# Recognition of a PNKP phosphatase domain by an antibody Fv

The target was a polynucleotide kinase PNKP phosphatase domain-containing protein from unclassified Gammaproteobacteria.

Target sequence: MANIILCDIDGTVANNDHRQHFLEGKKDWDGFFSELVNDLPIQTIIDKVIQEQVSDKEIVFLTGRPERYRYSTTLWLKEHFDFDFKLLMRNDGDQRNKLEIKKEIFEKNFKSDEIYCVFENDYELIKMWKELSLVTIEVNL

Starting Fv, with heavy (HC) and light (LC) chains each numbered sequentially: VH: EVQLLESGPGLVKPSQTLSLTCTVSGGSVSSRRYFWSWIRQHPGKGLEWIGYIFYRGFAFYNPSLKSRVAMSVDTSKNQFSLTLSSVTAADTAVYYCARTTVLVPLLDIWGQGTLVTVSS VL: DIQMTQSPSSLSASVGDRVTIACRASQSVSYLVNWYQQKPGKAPKLLIYAMDTLQSGVPSRFSGSGSGTDFTLTISSVRPEDFATYFCQQGRDITLTFGQGTKVDIK

In silico complex, binder last:
Amino acid sequence: MANIILCDIDGTVANNDHRQHFLEGKKDWDGFFSELVNDLPIQTIIDKVIQEQVSDKEIVFLTGRPERYRYSTTLWLKEHFDFDFKLLMRNDGDQRNKLEIKKEIFEKNFKSDEIYCVFENDYELIKMWKELSLVTIEVNL
Amino acid sequence: EVQLLESGPGLVKPSQTLSLTCTVSGGSVSSRRYFWSWIRQHPGKGLEWIGYIFYRGFAFYNPSLKSRVAMSVDTSKNQFSLTLSSVTAADTAVYYCARTTVLVPLLDIWGQGTLVTVSS
Amino acid sequence: DIQMTQSPSSLSASVGDRVTIACRASQSVSYLVNWYQQKPGKAPKLLIYAMDTLQSGVPSRFSGSGSGTDFTLTISSVRPEDFATYFCQQGRDITLTFGQGTKVDIK
């Protein structure tokens, strides 16, 4: 039964342009993530996620953000989404690229036939989701 | 140096609405880095978090109080406020305002507290 | 909600004693526990955050330890100004919850 919506955060529902300057030159990842509660919502995509959430579909946010930012990420999501959700994140200290992380989290938590759709903006991740035969809603930003 | 000060009536009758205001000095209630919290402490008991609010007006409340509580921010007065409706004697407590960081849920600056007694 | 349970609820100590206070969470909070000190008639004051990091101005006789569900606040050699009530607070969830408090009295 396909009742799960997987939803990416950065670049899909949250615009993080205002904090990109932390990654210019010597990367300041702590600074970059410290401002995430102030991300602008990508309201057109948020509205689409809400539209696809029909009759008790389960929303799972799947993000490359580290676990130590779960608190601030959850607050941002609760400001912009008025329903219950699950949040799956990268383990602290795991420096693998986001493709490897999201694939591992997916394989540990889901079967493909449980997934109603995936919202994603990253080209390589979109390719991966489609190779898994998942209905993928591409966010172009 | 940031300081917080609670103000409001010390005595409230049952079934009425308790209203408190916290004035922020030495900093801005419009900070992008802080949530603004209310906490209460019943006589001889521990601490109970009531809620926190962000300057944009987003608030998150203790589920046990959510149906009776509302918070707001007044950026022009550099204040944030609490209302608690339909009070009973069980709402008698010292009420504190406090500053909560947006990155880590800790309370690094507290007001001095104000006692609110709910009595006929 | 994550429940925080402190033990003991009170204890008596003499100046110079080593004091330990336990805090247990109903589910894992990783290392995300904060500790507060409250003296009579005063607001709580942050002592320790993220399990073991001392807030600025807090004496080194205070320390924190633990992980997962079990946490400890230690005062290595209690001083007269340390007789107070101590609260733990979990920092993992967006709903803030405190332990019920531990009163440390002079004896």

All structures were computed, and each statement about binding is a prediction drawn from a modelled interface rather than a measurement.

## The heavy-chain loops around target N38

The affinity of the HC Y55->L mutant was estimated to be far lower than that of the parent (the best design so far, here the starting Fv). HC Y55, in CDR-H2, had only grazed target N38, yet the leucine mutant could not be placed reliably on the target. So slight a contact did not explain the loss, although the ring may have helped to shape the loop.

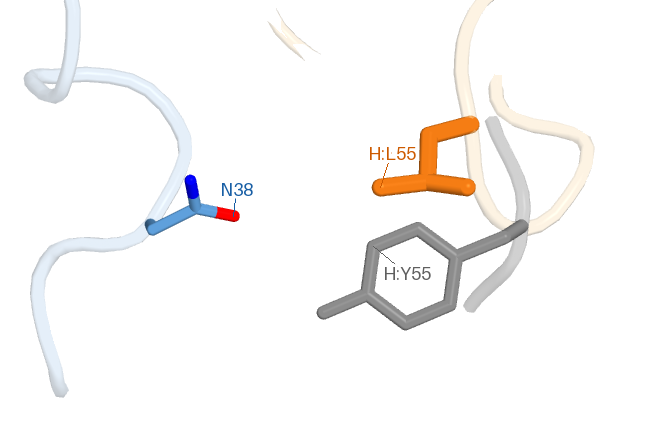
HC Y55->L beside target N38, with the old side chain gray, the new one orange and the target's residues blue. Here and below, any dashes link polar atoms that lie close in one sampled model; only those that persist from model to model count as bonds in the text.

The HC R32->H mutant was predicted to bind much less strongly than the parent. From CDR-H1, HC R32 had formed a salt bridge with target E35 and met target N38 through both packing and a backbone hydrogen bond. With histidine, no dependable binding geometry emerged. Being shorter and mostly uncharged at neutral pH, histidine was probably a poor partner for the glutamate.

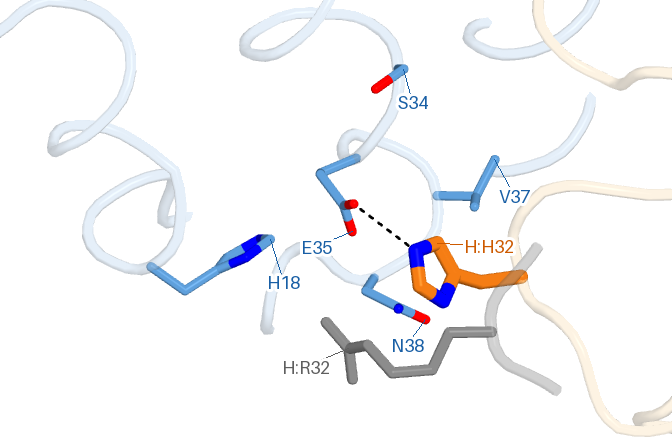
HC R32->H with target H18, S34, E35, V37 and N38.

According to the model, HC R56->Y likely diminished binding greatly. In the parent, this CDR-H2 arginine had hydrogen-bonded to target N38 and the backbone of target V37 while forming a salt bridge with target E79. The mutant's position on the target was uncertain, but a neutral ring with a single hydroxyl could hardly have tied loop and helix together as the guanidinium group did.

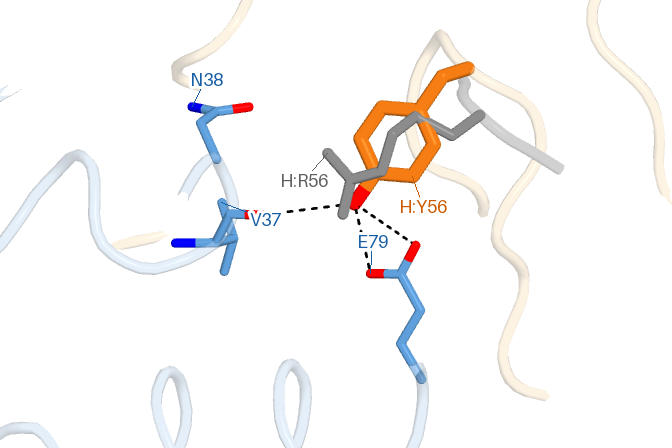
HC R56->Y with target V37, N38 and E79.

## CDR-H2 opposite target K78 and E79

Against the parent, the HC F58->W/HC L103->I mutant lost heavily on predicted affinity. HC F58 in CDR-H2 had rested against target K78 and E79, and HC L103 in CDR-H3 against target Y69. Both positions stayed hydrophobic, but no convincing complex was obtained. Either the larger indole or the branching of isoleucine near the backbone could have spoiled the fit, and their effects could not be separated.

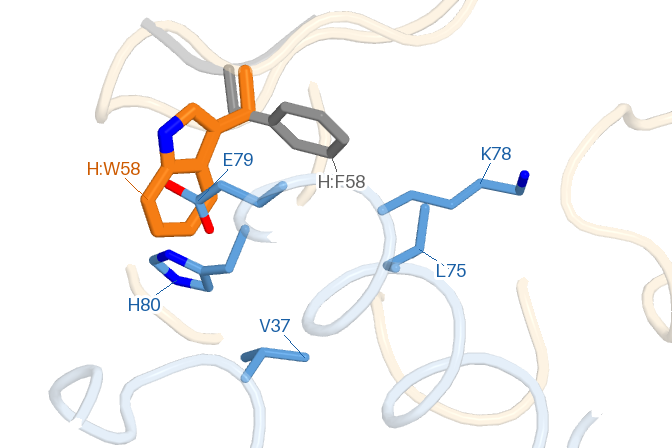
HC F58->W, with the mutant laid onto the parent's pose, near target V37, L75, K78, E79 and H80.

With HC F58->R in place, binding was predicted to be far weaker than for the parent. The phenyl ring had lain along target K78 and E79, whose charged tips sit on nonpolar stems. Arginine might have paired with the glutamate, but the model found no trustworthy arrangement. Lost aromatic packing and a positive charge beside the lysine were both plausible costs.

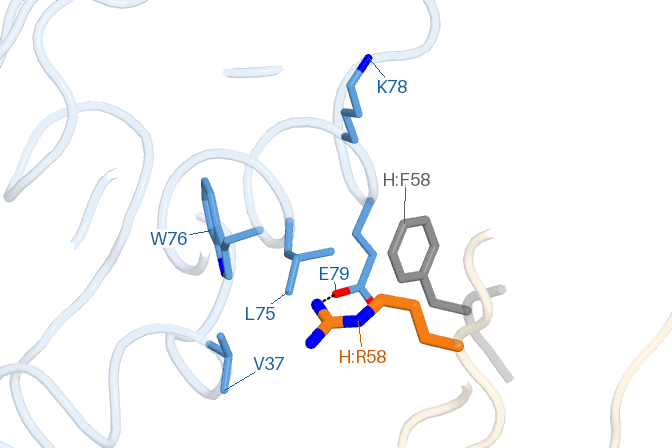
HC F58->R among target V37, L75, W76, K78 and E79.

## CDR-H3 and its neighbouring loops

The affinity of the HC V102->A/LC R92->Y mutant was estimated to be higher than that of the parent. In CDR-H3, alanine kept valine's contact with target V37. In CDR-L3, arginine had sat close to the like charge of target R70, whereas tyrosine lay against that residue and hydrogen-bonded to it. HC Y52 also gained contact with target Y71, and HC F58 with target L75. Relief of repulsion was an attractive explanation, though neither substitution was tested alone. Both were carried forward in the new parent.

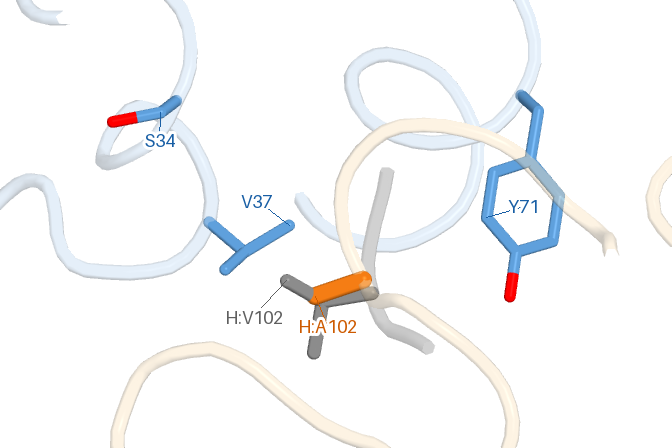
HC V102->A with target S34, V37 and Y71.

When binding was modelled for the HC R32->G/HC A102->E mutant, it came out much weaker than for this parent. No reliable complex was available to inspect. Glycine removed the side chain that had paired with target E35, while glutamate brought a charge to a position that had touched the nonpolar target V37. Either change might have been enough.

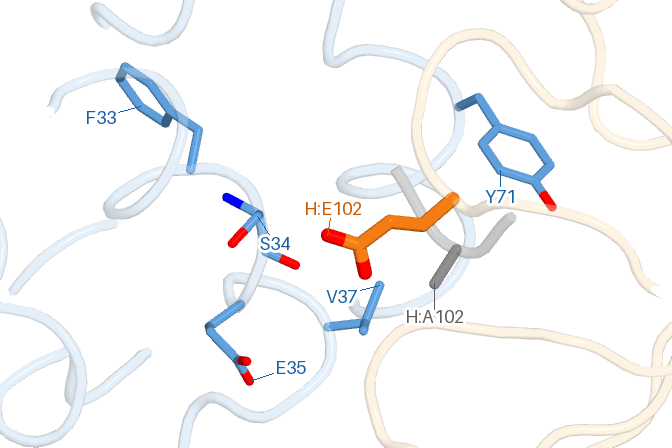
HC A102->E, with the mutant laid onto the parent's pose, near target F33, S34, E35, V37 and Y71.

The model indicated that HC L103->H likely diminished binding. In the parent, leucine had contacted target S34 and Y69, but histidine kept only the latter, and HC F58 lost its contact with target K78. New hydrogen bonds elsewhere, to target H18 and Y71, evidently did not compensate. A pliable aliphatic side chain seemed to suit this site better than a flat, polar ring.

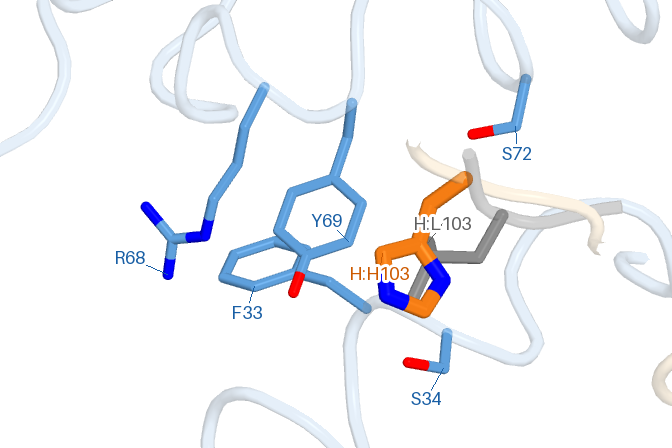
HC L103->H with target F33, S34, R68, Y69 and S72.

Compared with the parent, the HC R32->N/HC P105->W mutant lost by a wide margin on computed affinity. Its binding geometry remained unresolved. Asparagine lacked the charge for arginine's salt bridge with target E35, and tryptophan added considerable bulk where the CDR-H3 proline had met target Y71. Lost charge pairing, crowding or both may have been responsible.

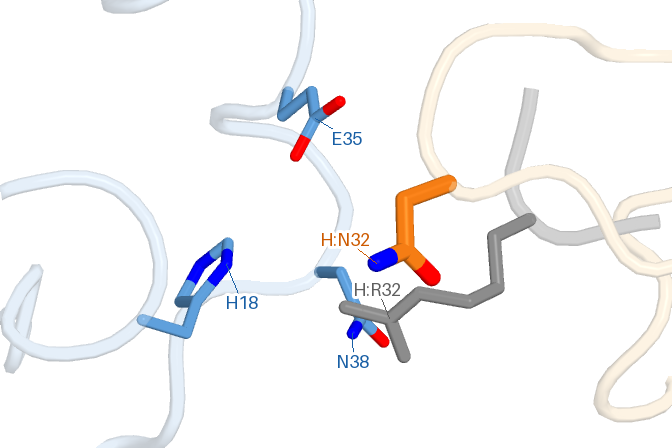
HC R32->N with target H18, E35 and N38.

With HC P105->A in place, predicted binding was stronger than for the parent. Alanine still touched target Y71, and the gains appeared around it: HC F35 reached the same tyrosine, HC L103 reached target F33, and LC L32 reached target R68. Removing proline's constraint on the backbone may have let CDR-H3 and its neighbours settle closer to the target. This mutant became the parent.

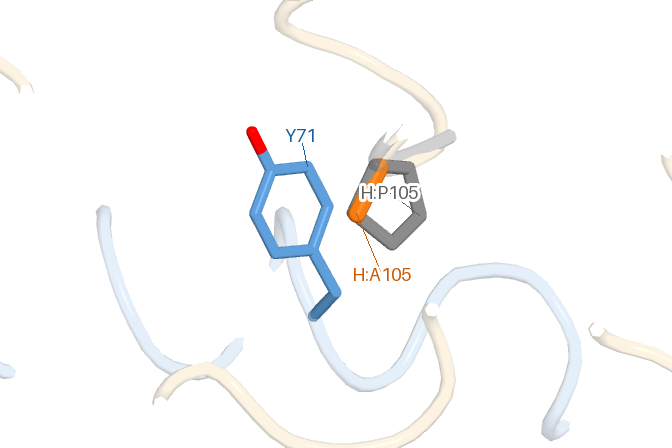
HC P105->A beside target Y71.

## The helix bearing target L75

The affinity of the HC F58->R/HC F60->Y mutant was estimated to be far below that of the parent. The new arginine formed a salt bridge with target E79 but gave up phenylalanine's contacts with target L75 and K78. HC Y60, also in CDR-H2, kept target L75 and lost target K78. Meanwhile HC R56 lost its own bridge to target E79 and its hydrogen bonds to target V37 and N38. The added ion pair thus appeared to displace an existing network, although the tyrosine may have shared in the damage.

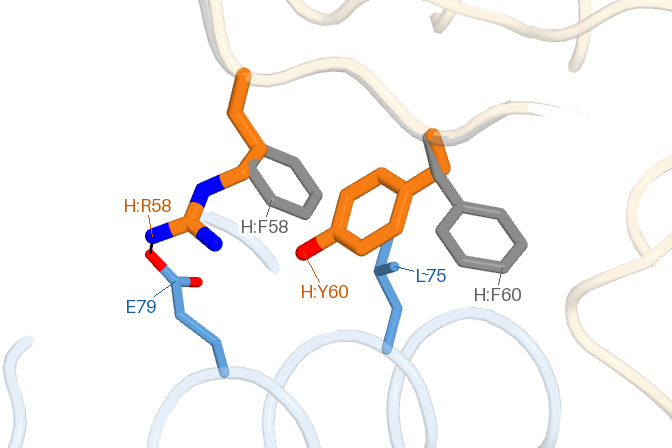
HC F58->R/HC F60->Y, with the parent laid onto the mutant's pose, beside target L75 and E79.

The LC I94->L mutant was predicted to bind much less strongly than the parent. At this CDR-L3 position both isomers contacted target Y71, T74, L75 and K78, so the direct contacts did not explain the result. Elsewhere, HC F35 parted from target Y71 and HC F60 from target L75, and LC Y92 lost a hydrogen bond to target E67. Moving the side chain's branch point may have altered how both chains sat on the helix.

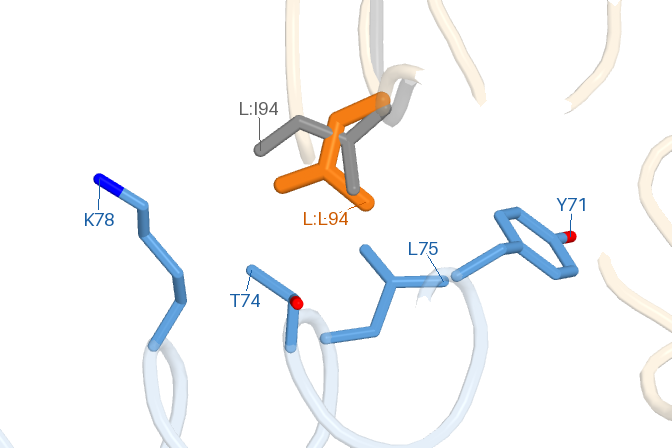
LC I94->L with target Y71, T74, L75 and K78.

By the model's account, HC F54->L likely had little or no effect on binding. Leucine preserved this CDR-H2 position's contact with target V37 and added one with target L75. Gains elsewhere, including a hydrogen bond from HC Y52 to target Y71, came with reduced packing by HC F58 and HC F60 and loss of the backbone hydrogen bond between HC T101 and target Y71. These changes apparently cancelled, and the parent kept its phenylalanine.

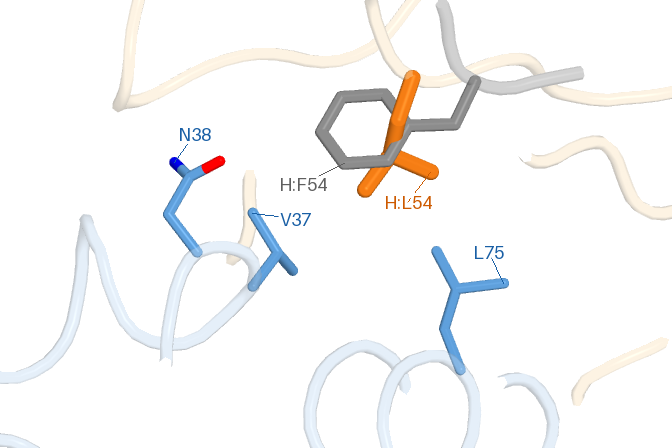
HC F54->L with target V37, N38 and L75.

Against the parent, the HC R56->S mutant lost badly on predicted affinity. Serine made no lasting contact with the target, forfeiting arginine's bonds to target V37, N38 and E79. Packing on target F33, Y71 and K78 also thinned, despite some new contacts from HC R32 and HC A102. Since both a large and a small neutral replacement had fared poorly, the position seemed to need arginine's combination of reach, charge and hydrogen-bond donors.

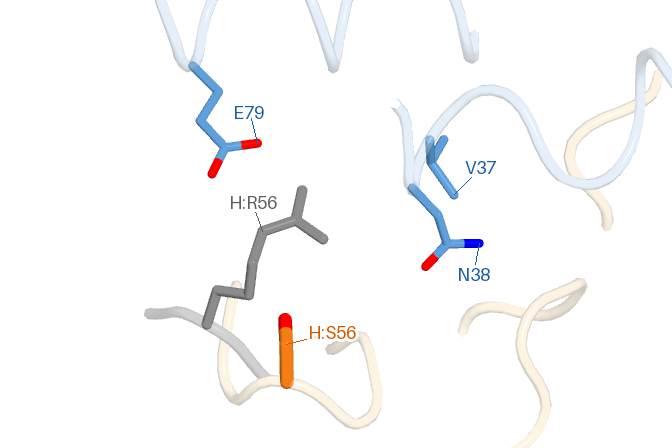
HC R56->S with target V37, N38 and E79.

With HC F60->Y alone in place, modelled binding was far weaker than for the parent. Phenylalanine had leaned on target L75 and K78, whereas tyrosine held no consistent contact. HC R56 also lost its hydrogen bond to target N38, and HC F35 and HC F58 each lost some packing. The added hydroxyl may have found neither room nor a polar partner, making the ring costly to bury.

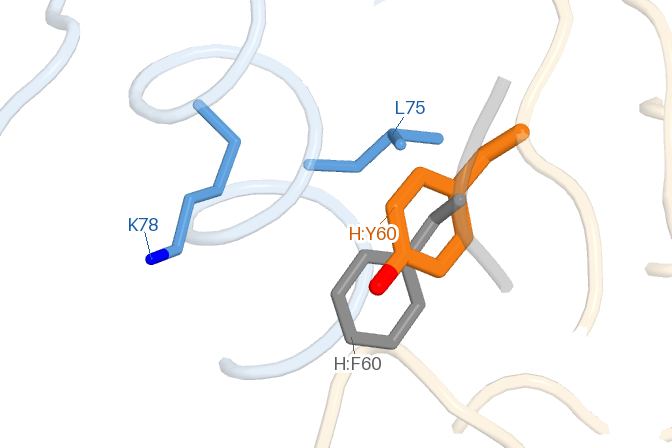
HC F60->Y beside target L75 and K78.

## Target Y71 and the adjoining loops

The affinity of the HC T100->V mutant was estimated to be close to that of the parent. Threonine and valine are similar in shape, and each only brushed target Y71 from CDR-H3. The hydroxyl therefore seemed to contribute little, and a methyl group no more. The substitution was not retained.

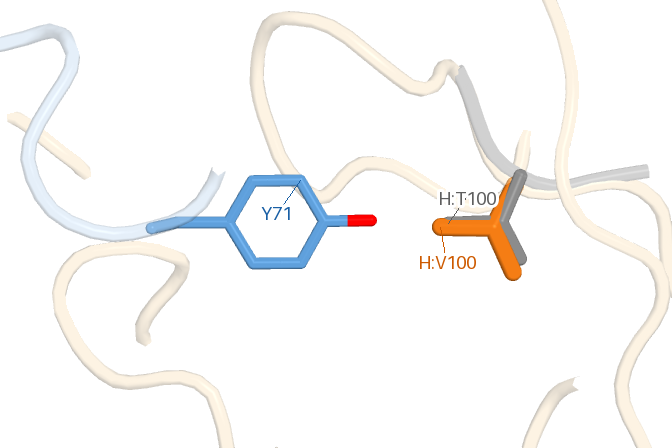
HC T100->V beside target Y71.

The LC L32->Y mutant was expected from the model to bind less strongly than the parent. In CDR-L1, tyrosine kept leucine's packing against target R68 and added hydrogen bonds to that residue's backbone and to target D92. However, LC Y31 lost contact with target D92, HC F35 with target Y71, and HC F60 with target L75. The new polar bonds, which had to compete with water, probably did not repay the lost packing, and leucine stayed.

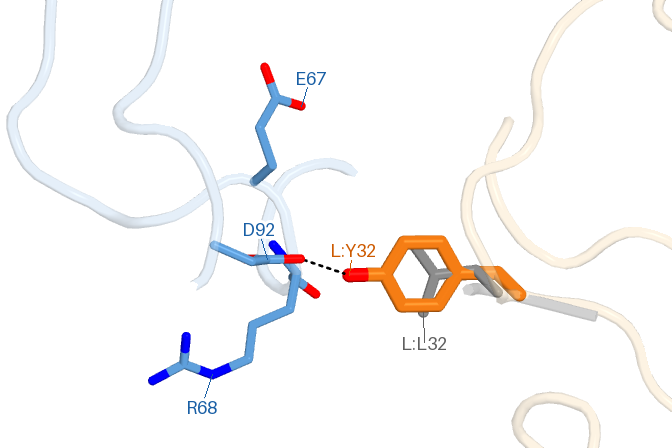
LC L32->Y with target E67, R68 and D92.

## The interface as a whole

The best design carried HC V102->A/HC P105->A/LC R92->Y. It was predicted to bind far better than the starting Fv, and its interface was modelled with confidence.

Final sequence: VH: EVQLLESGPGLVKPSQTLSLTCTVSGGSVSSRRYFWSWIRQHPGKGLEWIGYIFYRGFAFYNPSLKSRVAMSVDTSKNQFSLTLSSVTAADTAVYYCARTTALVALLDIWGQGTLVTVSS VL: DIQMTQSPSSLSASVGDRVTIACRASQSVSYLVNWYQQKPGKAPKLLIYAMDTLQSGVPSRFSGSGSGTDFTLTISSVRPEDFATYFCQQGYDITLTFGQGTKVDIK

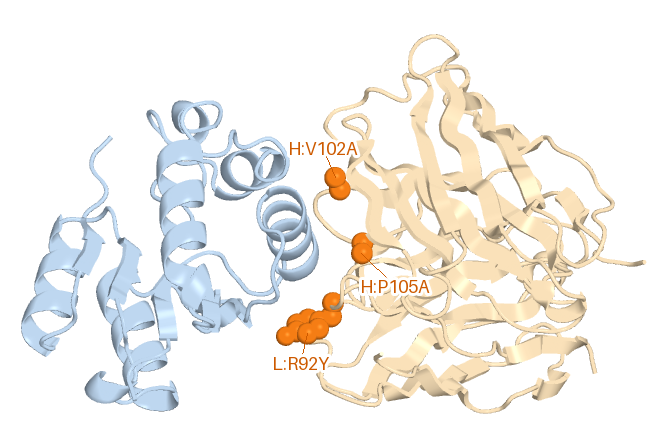
The whole final complex, with the target pale blue, the binder pale orange and side chains that differ from the start as orange spheres.

The predictions favored a binder that covered the helical face of target Y71, L75 and K78 with closely fitted nonpolar side chains. This meant phenylalanine at HC 58 and HC 60 and isoleucine at LC 94, with leucine at HC 103 against the neighbouring loops. Even an added hydroxyl at HC 60 or a shifted branch at LC 94 was costly, whereas HC 54 accepted leucine and HC 100 accepted valine.

Beside that face, they favored arginine at HC 32 and HC 56, pairing with target E35 and E79 respectively, and tyrosine at HC 55 despite its slight contact. Small alanines suited CDR-H3, at HC 105 on its own and at HC 102 together with a neutral, hydrogen-bonding tyrosine at LC 92, opposite target R70. The changes to avoid, on these predictions, were removing the paired arginines, setting like charges side by side, and adding a hydrogen bond or salt bridge at the expense of existing packing.